# Reshaping a minibinder for a bacterial anti-sigma factor antagonist

The target is a bacterial anti-sigma factor antagonist, or possibly one domain of it. The site spans helices, neighboring loops and a short stretch of strand, with hydrophobic side chains interspersed among polar and charged ones.

Target sequence: MTVSLRGTREVRDKYQIFRLTGLLDAFSEPTFCKVIEGYVEQGPKDVIISLAQIDFIDSSGLGALVKLVKKAKTEGGSLQIVTNARVTQTVKLVRLEKFFSLRSTLEAAIEYLEKA

Starting binder, 63 residues with three helices: EPSFAALSDEEQEALIRRLPPEERPRFRRLLRPFQRYFLSGAEPPFESGEDEEFFRRGLRRLA

The two are predicted to dock like this:
């Protein structure tokens, strides 16, 4: 549990990408959410959050993602989530799959935003 | 893109059956309102921290 959430940020012309590893849970989500919100406020408003390499997400982590979807929309952009099998099953269990814009790969998320 | 279609009620129940039988009724009760409260921006609908922790563990097992 001492291993926290880690991530990288890549900024492109019209969007920004966050690639995460580790745990998105009650311990990591407050800082994660605050950091991403700051970057959305000051940078590109279309955002990709890649959870492809995330080890675990819980209800607190899902809450953070919901808040970030709403934040991006308030700023005039959108949030794309690159998922994995485990995250997808959790999202479906709680019936959030239609609320999130889920993509199976980072390439698919990028293609979606670049077509806009 | 692969379809991210919703689970049928049967599929959701099949997943819940992976929990110990004694835990299933409580998990179903906590799961039922979860989406509504979560999307409304309200606090999660847990009456206690024990319920919240129980729900988190269930999700982990079923993920």
């Amino acid at each position: 549990m001492t291993v926290s959430l880690r991530g990288t940020r890549e900024v492109r012309d019209k969007y920004q990408i966050f690639r995460l590893t580790g745990l998105l849970d009650a311990f990591s989500e407050p800082t994660f959410c605050k950091v991403i919100e700051g970057y959305v406020e000051q940078g590109p408003k279309d955002v990709i959050i890649s959870l492809a390499q995330i080890d675990f997400i819980d209800s607190s982590g899902l809450g953070a993602l919901v808040k970030l979807v709403k934040k991006a929309k308030t700023e005039g952009g959108s949030l794309q989530i690159v998922t994995n099998a485990r995250v997808t099953q959790t999202v479906k269990l709680v019936r959030l799959e239609k609320f999130f814009s889920l993509r199976s790969t980072l390439e698919a998320a990028i293609e979606y935003l670049e077509k806009a | 893109e692969p379809s991210f279609a919703a689970l049928s009620d049967e599929e959701q129940e099949a997943l819940i059956r992976r929990l110990p039988p004694e835990e299933r009724p409580r998990f179903r009760r906590l799961l039922r309102p979860f989406q509504r409260y979560f999307l409304s921006g309200a606090e999660p609908p847990f009456e206690s921290g024990e319920d919240e922790e129980f729900f988190r563990r269930g999700l982990r097992r079923l993920a």

All structures and outcomes here come from computer predictions assessed at the interface, with nothing measured. Each candidate is made from, and compared with, the parent sequence, meaning the best design up to that point.

## Alanine in place of Gln12

Gln12, in the binder's first helix, hydrogen bonds to target Arg95 and the backbone of target Leu93. With alanine here, the candidate is predicted to bind worse and is dropped. No reliable bound structure emerges, but a methyl group cannot make either bond, which is the likely cost.

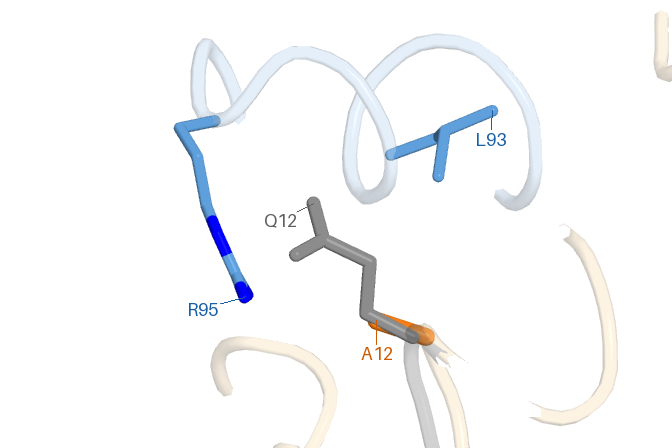
Alanine in place of Gln12, with the old side chain gray, the new one orange, and target Leu93 and Arg95 blue. In every panel, a dashed line is a polar contact in that particular model; the text follows the consensus of the predictions, so the two can differ.

## Proline in place of Ala6

Ala6, in the binder's opening loop, only grazes target Glu97. Proline is expected to enhance affinity, and it joins the parent sequence. Its ring rests against target Glu97 and Lys98, while binder Phe55 gains contact with target Ser59. Proline restricts backbone motion, so it may steady the loop as well as add contact surface.

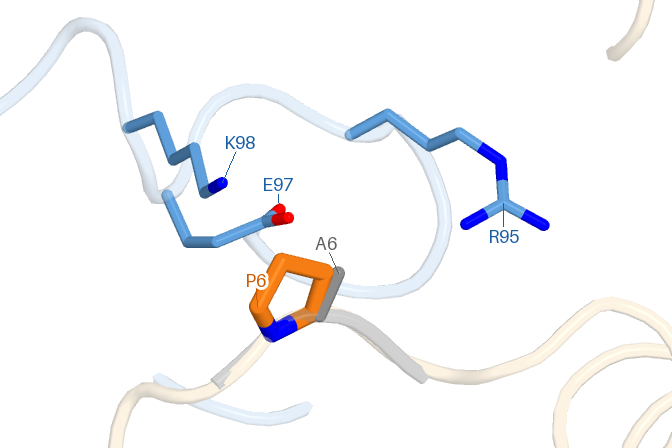
Proline in place of Ala6, beside target Arg95, Glu97 and Lys98.

## Glycine in place of Glu1, aspartate in place of Gln35

Binder Glu1 brushes target Leu102 and Arg103. Gln35, in the binder's second helix, lies against target Arg95 and hydrogen bonds to its backbone. Predicted binding is about the same, so the parent sequence stays.

Gly1 makes no lasting contact, and the shorter Asp35 still touches Arg95 but loses the bond. Gains elsewhere, including binder Phe27 against target Leu93, may compensate.

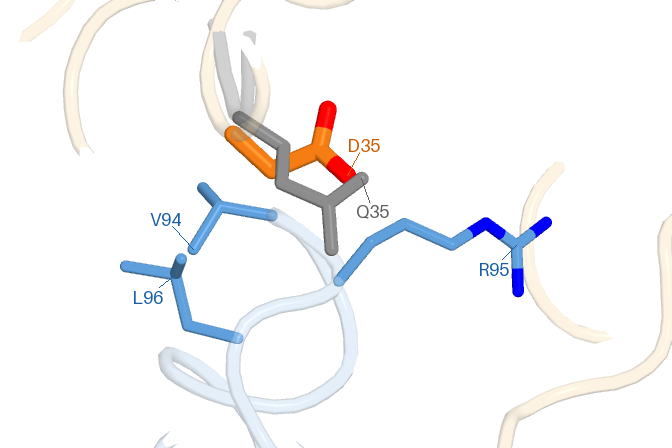
Aspartate in place of Gln35, with target Val94, Arg95 and Leu96.

## Aspartate in place of Arg60

Arg60, in the binder's third helix, rests on target Phe56 and makes a backbone hydrogen bond to target Arg86, despite their like charges. Aspartate is expected to reduce affinity and is not kept.

Asp60 has no stable target contact, and binder Leu31 and Phe34 both lose target Val94. Reversing the charge looks attractive, but the long side chain's reach to Phe56 probably matters more than the repulsion.

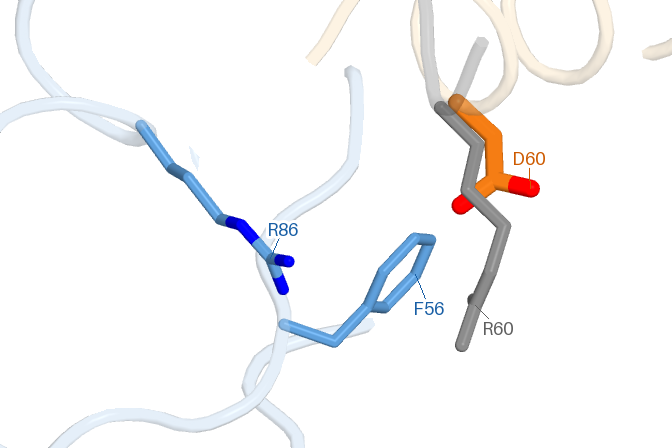
Aspartate in place of Arg60, with target Phe56 and Arg86.

## Methionine in place of Leu39

From the binder's second helix, Leu39 contacts target Leu96 and Phe99, and its backbone hydrogen bonds to target Lys70. Methionine leaves expected affinity essentially unchanged, so leucine stays. Met39 retains Phe99 and the backbone bond but loses Leu96, suggesting some tolerance for another hydrophobic residue of similar size.

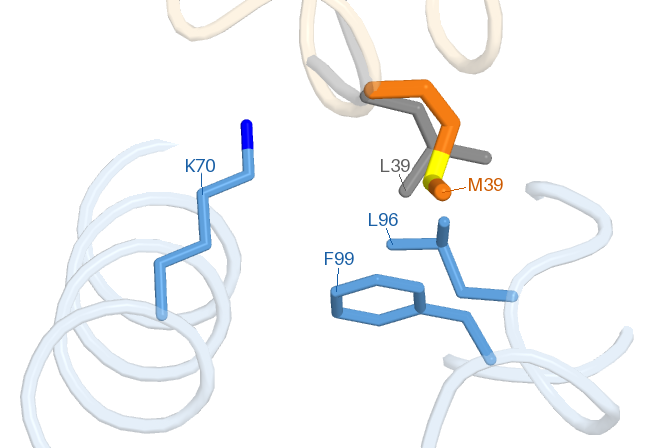
Methionine in place of Leu39, near target Lys70, Leu96 and Phe99.

## Histidine in place of Leu59, asparagine in place of Ala63

Leu59, in the binder's third helix, touches target Ser59, and the binder's terminal Ala63 touches target Arg86. This candidate is predicted to bind worse and is set aside.

The binder adopts a different pose. His59 hydrogen bonds to target Asp25 and meets target Phe27 and Phe56, while Asn63 bonds to target Asp58 and Ser60. These new polar contacts apparently do not make up for leaving the earlier arrangement.

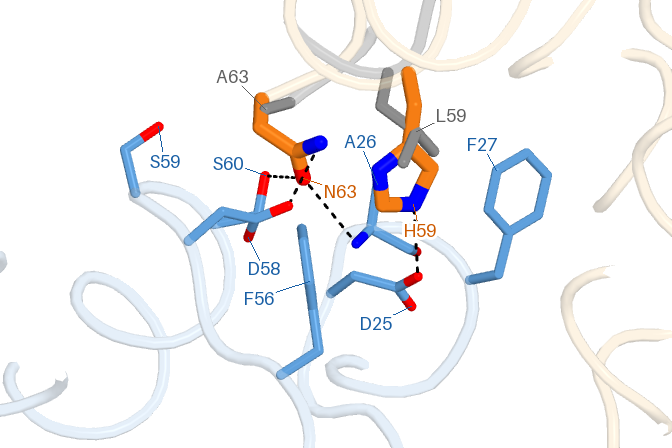
Histidine in place of Leu59 and asparagine in place of Ala63, with the old binder laid onto the new pose near target Asp25, Phe27, Phe56, Asp58 and Ser60.

## Methionine in place of Glu52, glutamine in place of Leu62

Both changes lie in the binder's third helix. Glu52 skims target Ser60, while Leu62 sits against target Leu93 and bonds through its backbone to target Gln89. The pair is expected to reduce affinity sharply and is discarded. The binder cannot be placed with confidence. A polar amide beside Leu93 is a plausible cause, though Met52 may contribute.

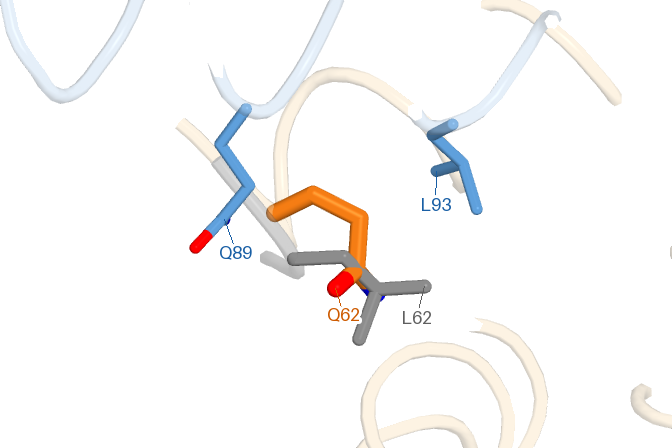
Glutamine in place of binder Leu62, with target Gln89 and Leu93.

## Glutamine in place of Phe4, phenylalanine in place of Arg60

Phe4, in the binder's opening loop, nestles among target Thr83, Thr88, Leu102, Arg103 and Ser104. Binder Arg60 contacts target Phe56 and Arg86. With both replaced, the candidate is predicted to bind worse, and the parent sequence stands.

Gln4 makes only glancing contacts, and Phe60 keeps Phe56 without the bond to Arg86. Binder Gln12 and Gln35 also lose their bonds to the target backbone. Removing the ring at position 4 may loosen the loop, but the two changes cannot be separated.

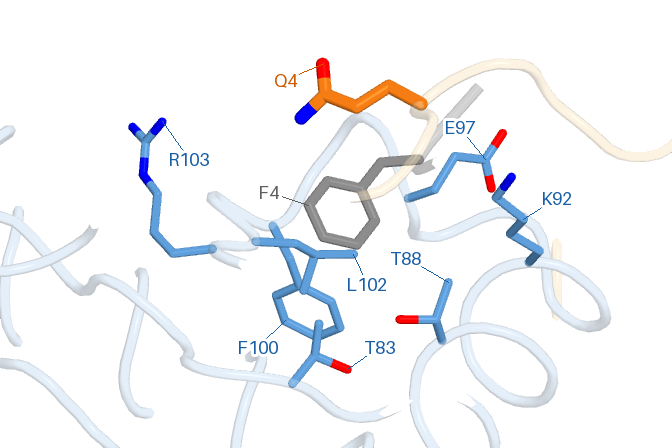
Glutamine in place of Phe4, with target residues including Thr83, Thr88, Leu102 and Arg103.

## Leucine in place of Gln12, tyrosine in place of Phe38

Binder Gln12 bonds to target Leu93 and Arg95. Phe38, in the binder's second helix, lies against target Ser59, Leu62, Gly63 and Leu96. Expected affinity hardly moves, and this candidate is not adopted.

Leu12 loses both hydrogen bonds. Tyr38 keeps the ring's contacts and adds a bond to the backbone of target Ser59, while binder Glu1 gains one to target Ser104. The gains and losses may cancel.

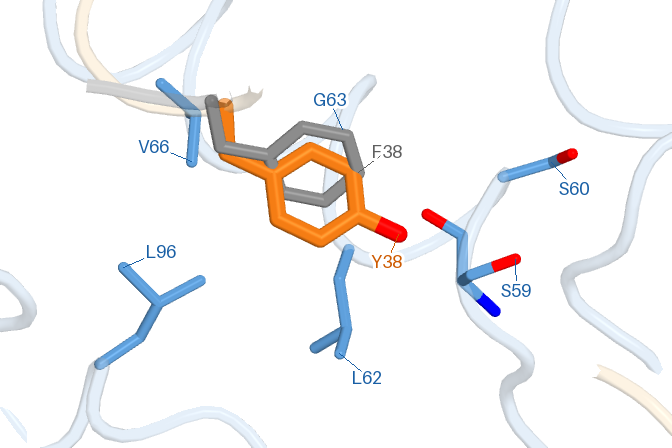
Tyrosine in place of Phe38, among target Ser59, Leu62, Gly63 and Leu96.

## Phenylalanine in place of Leu7, tyrosine in place of Phe38

Leu7, in the binder's opening loop, touches target Lys92 and Leu93, and its backbone bonds to target Arg95. Binder Phe38 again starts against target Ser59, Leu62, Gly63 and Leu96. This combination is predicted to bind better and becomes the parent sequence.

Phe7 keeps the old contacts and also reaches target Gln89. Tyr38 retains packing only with Gly63, but bonds to the Ser59 backbone and, through its own backbone, to target Lys70. Binder Glu43 gains a salt bridge to target Lys67. Broader coverage by the loop and the new polar contacts may both help, this time with Gln12 intact.

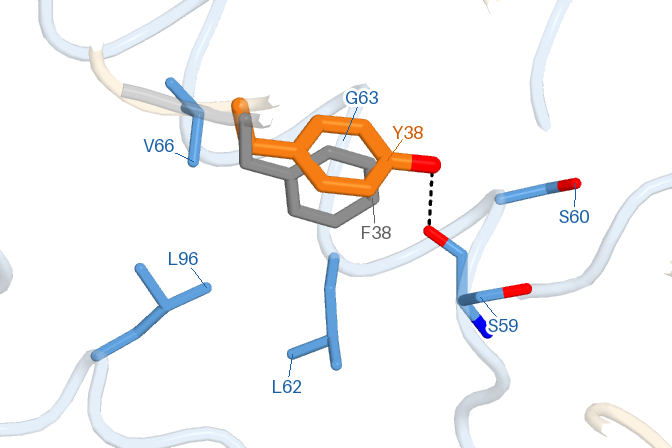
Tyrosine in place of Phe38, with target Ser59, Gly63, Val66 and Leu96.

## Glutamate in place of Arg18, asparagine in place of Arg60

Arg18, in the binder's first helix, just reaches target Gln89, and binder Arg60 rests on target Phe56. The candidate is predicted to bind far worse, so both arginines stay.

Glu18 has no persistent contact, Asn60 only grazes Phe56, and binder Phe27 and Leu31 come off target Leu93. This fits a need for reach at position 60, though the charge reversal at 18 could also matter.

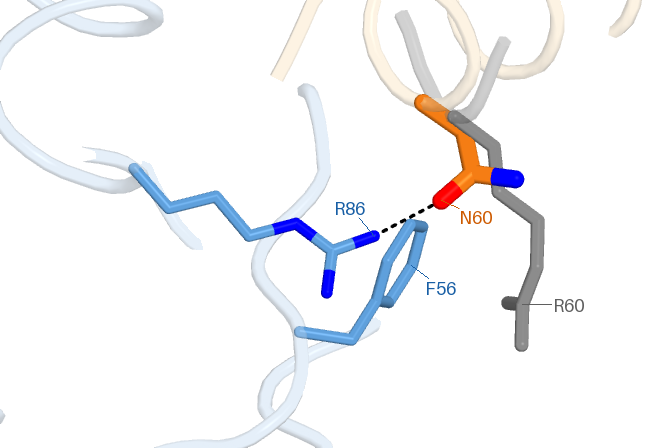
Asparagine in place of Arg60, with target Phe56 and Arg86.

## Tryptophan in place of Pro6

In the binder's opening loop, Pro6 leans on target Glu97 and Lys98. Tryptophan is expected to reduce affinity greatly and is rejected. There is no trustworthy pose from which to read contacts. The bulky indole may not fit where alanine and proline do, and proline's backbone restraint is gone too.

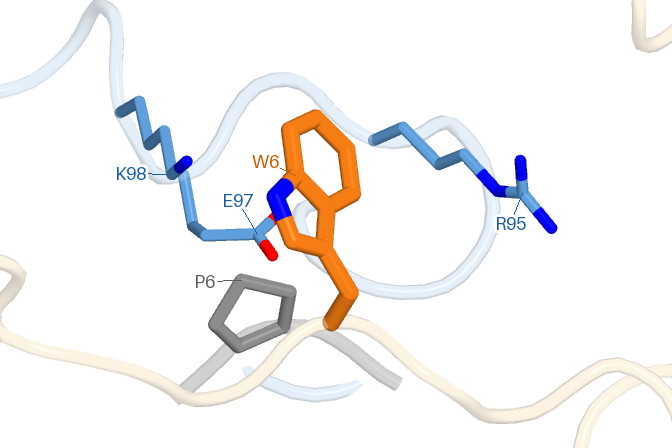
Tryptophan in place of Pro6, with target Arg95, Glu97 and Lys98.

## Leucine in place of Phe34, glutamate in place of Arg56

Phe34, in the binder's second helix, contacts target Ser59, Leu62 and Val94. Arg56, in its third helix, forms a salt bridge with target Asp58. Together the changes are expected to enhance affinity, and both are carried forward.

Leu34 only brushes Val94. Glu56 sits near the like charge of Asp58, yet hydrogen bonds to both the backbone and side chain of target Ser59. Binder Tyr38 gains packing against target Ser59, Val94 and Leu96, while losing its bond to target Lys70. The smaller leucine may give Tyr38 room to settle, and the new bonds may outweigh the repulsion, but neither change is tested alone.

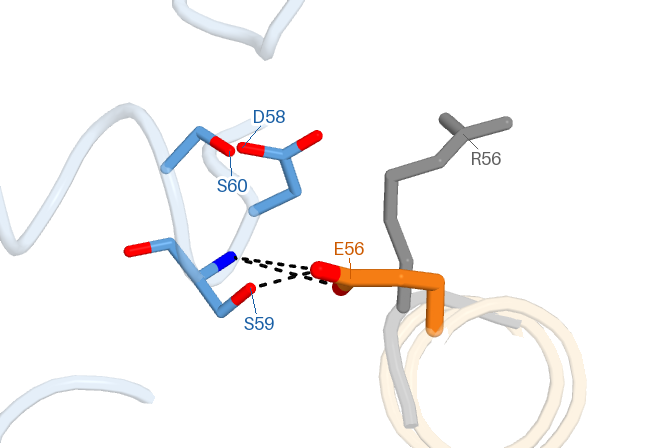
Glutamate in place of Arg56, beside target Asp58, Ser59 and Ser60.

## Serine in place of Gln12, phenylalanine in place of Leu15

In the binder's first helix, Gln12 bonds to target Leu93 and Arg95 and also lies against Leu93, while Leu15 touches target Gln89. This candidate is predicted to bind much worse and goes no further.

Ser12 keeps a bond to Arg95 but loses Leu93 entirely, and Phe15 still meets Gln89. Serine is probably too short to span both partners, although the added bulk at 15 may share the blame.

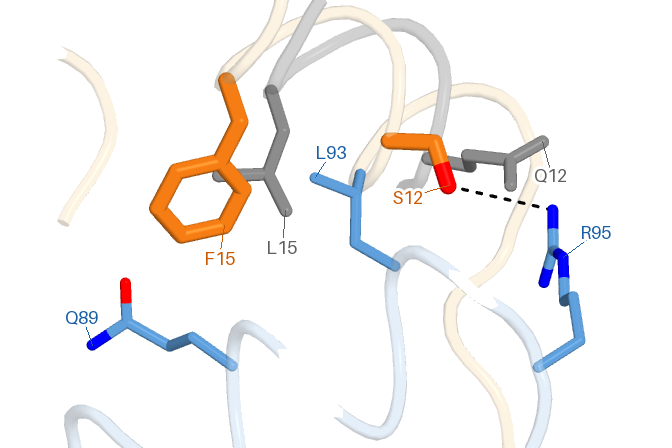
Serine in place of Gln12 and phenylalanine in place of Leu15, with target Gln89, Leu93 and Arg95.

## Methionine in place of Leu31, tryptophan in place of Ser40

In the binder's second helix, Leu31 covers target Leu93 and Val94, and Ser40 lightly touches target Lys70. These changes are expected to reduce affinity substantially, and neither is kept.

Met31 merely skims Leu93, and Trp40 finds no steady partner. Binder Phe27 loses Leu93, Tyr38 loses Val94, and Leu39 loses its bond to Lys70. Although binder Leu34 gains contact with Val94, the hydrophobic center seems to fit less well.

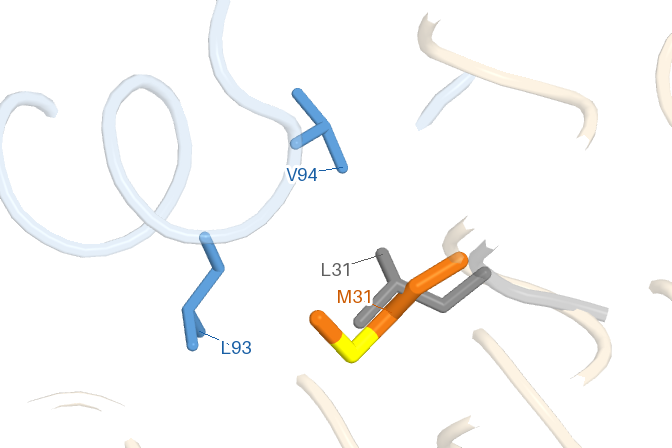
Methionine in place of Leu31, with target Leu93 and Val94.

## Leucine in place of Gln12

Here leucine alone replaces binder Gln12, the hydrogen bonding partner of target Leu93 and Arg95. The candidate is predicted to bind worse, so glutamine remains.

Leu12 makes only faint contact with Leu93. Target Arg95 also loses its bond to the backbone of binder Phe7 and its salt bridge with binder Asp9. Gln12 therefore seems to support a wider polar network, and Tyr38 may have masked leucine's cost in the earlier pairing.

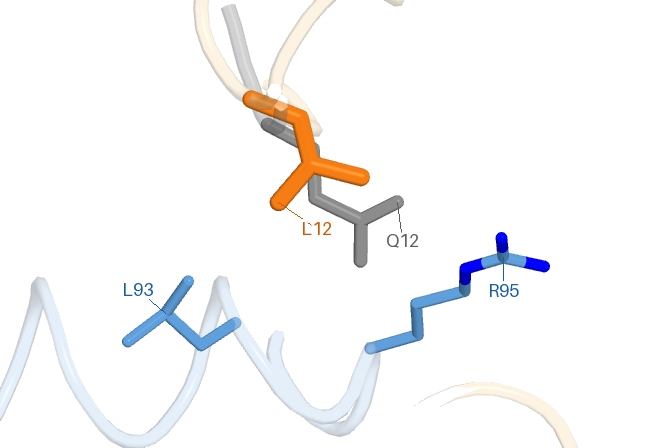
Leucine in place of Gln12, beside target Leu93 and Arg95.

## Arginine in place of Leu59, phenylalanine in place of Arg60

These neighbors in the binder's third helix touch target Asp58 and Phe56, respectively. Replacing both is expected to reduce affinity severely, and the parent sequence is retained. The modelled placement is too uncertain to define contacts. One possibility is that a long, charged residue at 59 sits poorly near target Leu93 and Val94.

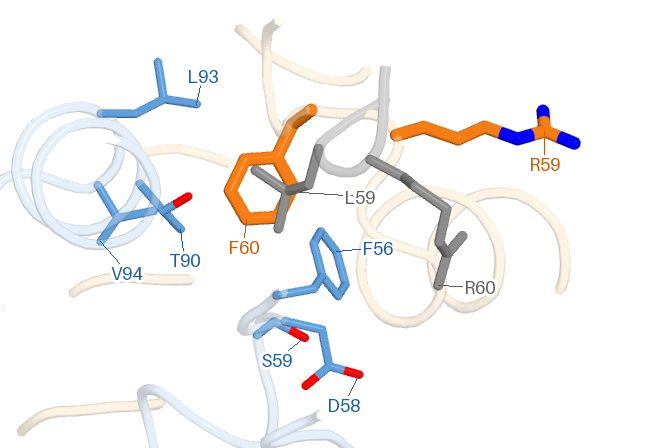
Arginine in place of Leu59 and phenylalanine in place of Arg60, laid onto the earlier design's pose near target Phe56, Asp58, Leu93 and Val94.

## Histidine in place of Leu59, glutamine in place of Leu62

In the same binder helix, Leu59 contacts target Asp58, and the Leu62 backbone bonds to target Gln89. The candidate is predicted to bind far worse and is dropped. It yields no dependable pose. As in the earlier pairings, making these leucines polar may unsettle the helix's hydrophobic face, though neither is ever changed alone.

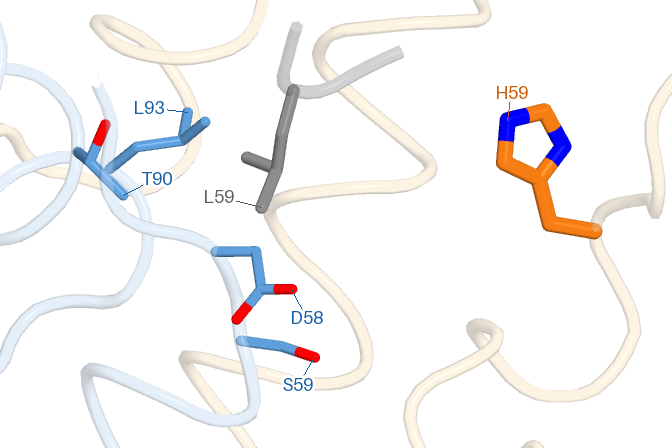
Histidine in place of Leu59, laid onto the earlier design's pose with target Asp58, Ser59, Thr90 and Leu93.

## What this target wants from a binder

The best design has proline in place of Ala6, phenylalanine in place of Leu7, leucine in place of Phe34, tyrosine in place of Phe38 and glutamate in place of Arg56. It is predicted to bind far better than the start, with a confidently modelled interface.

Final sequence: EPSFAPFSDEEQEALIRRLPPEERPRFRRLLRPLQRYYLSGAEPPFESGEDEEFFERGLRRLA

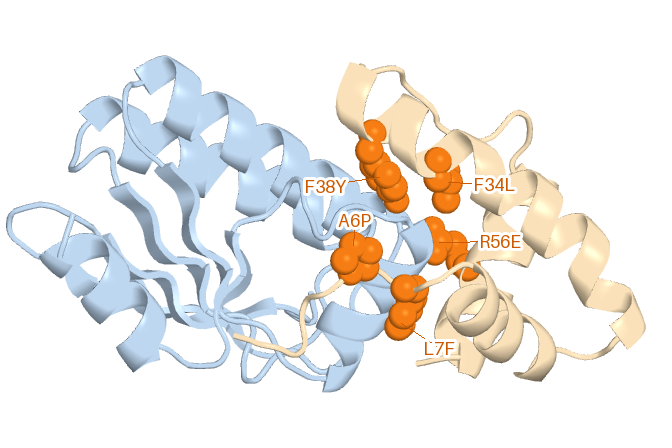
The final complex, with the target pale blue, the binder pale orange, and side chains that differ from the start as orange spheres.

The predictions favor hydrophobic cover over target Leu93, Val94, Leu96 and Phe99, supplied by binder Phe7, Phe27, Leu31, Tyr38 and Leu39. Methionine is tolerated at 39. In the binder's opening loop, they favor proline at 6 and keeping the aromatic Phe4 against the target's strand.

The favored polar groups reach the target's backbone. Binder Gln12 links target Leu93 and Arg95, alongside the salt bridge from binder Asp9, while binder Tyr38 and Glu56 both bond to target Ser59. The evidence for Phe7 with Tyr38, and for Leu34 with Glu56, applies to them as pairs.

The predictions argue against a short or nonpolar residue at binder position 12, tryptophan at 6 and a short polar residue at 60. From paired changes, they also disfavor polar replacements for binder Phe4, Leu59 and Leu62. Charge matching alone is a poor guide here, as the modelled interface appears to depend more on reach, packing and well-placed hydrogen bonds.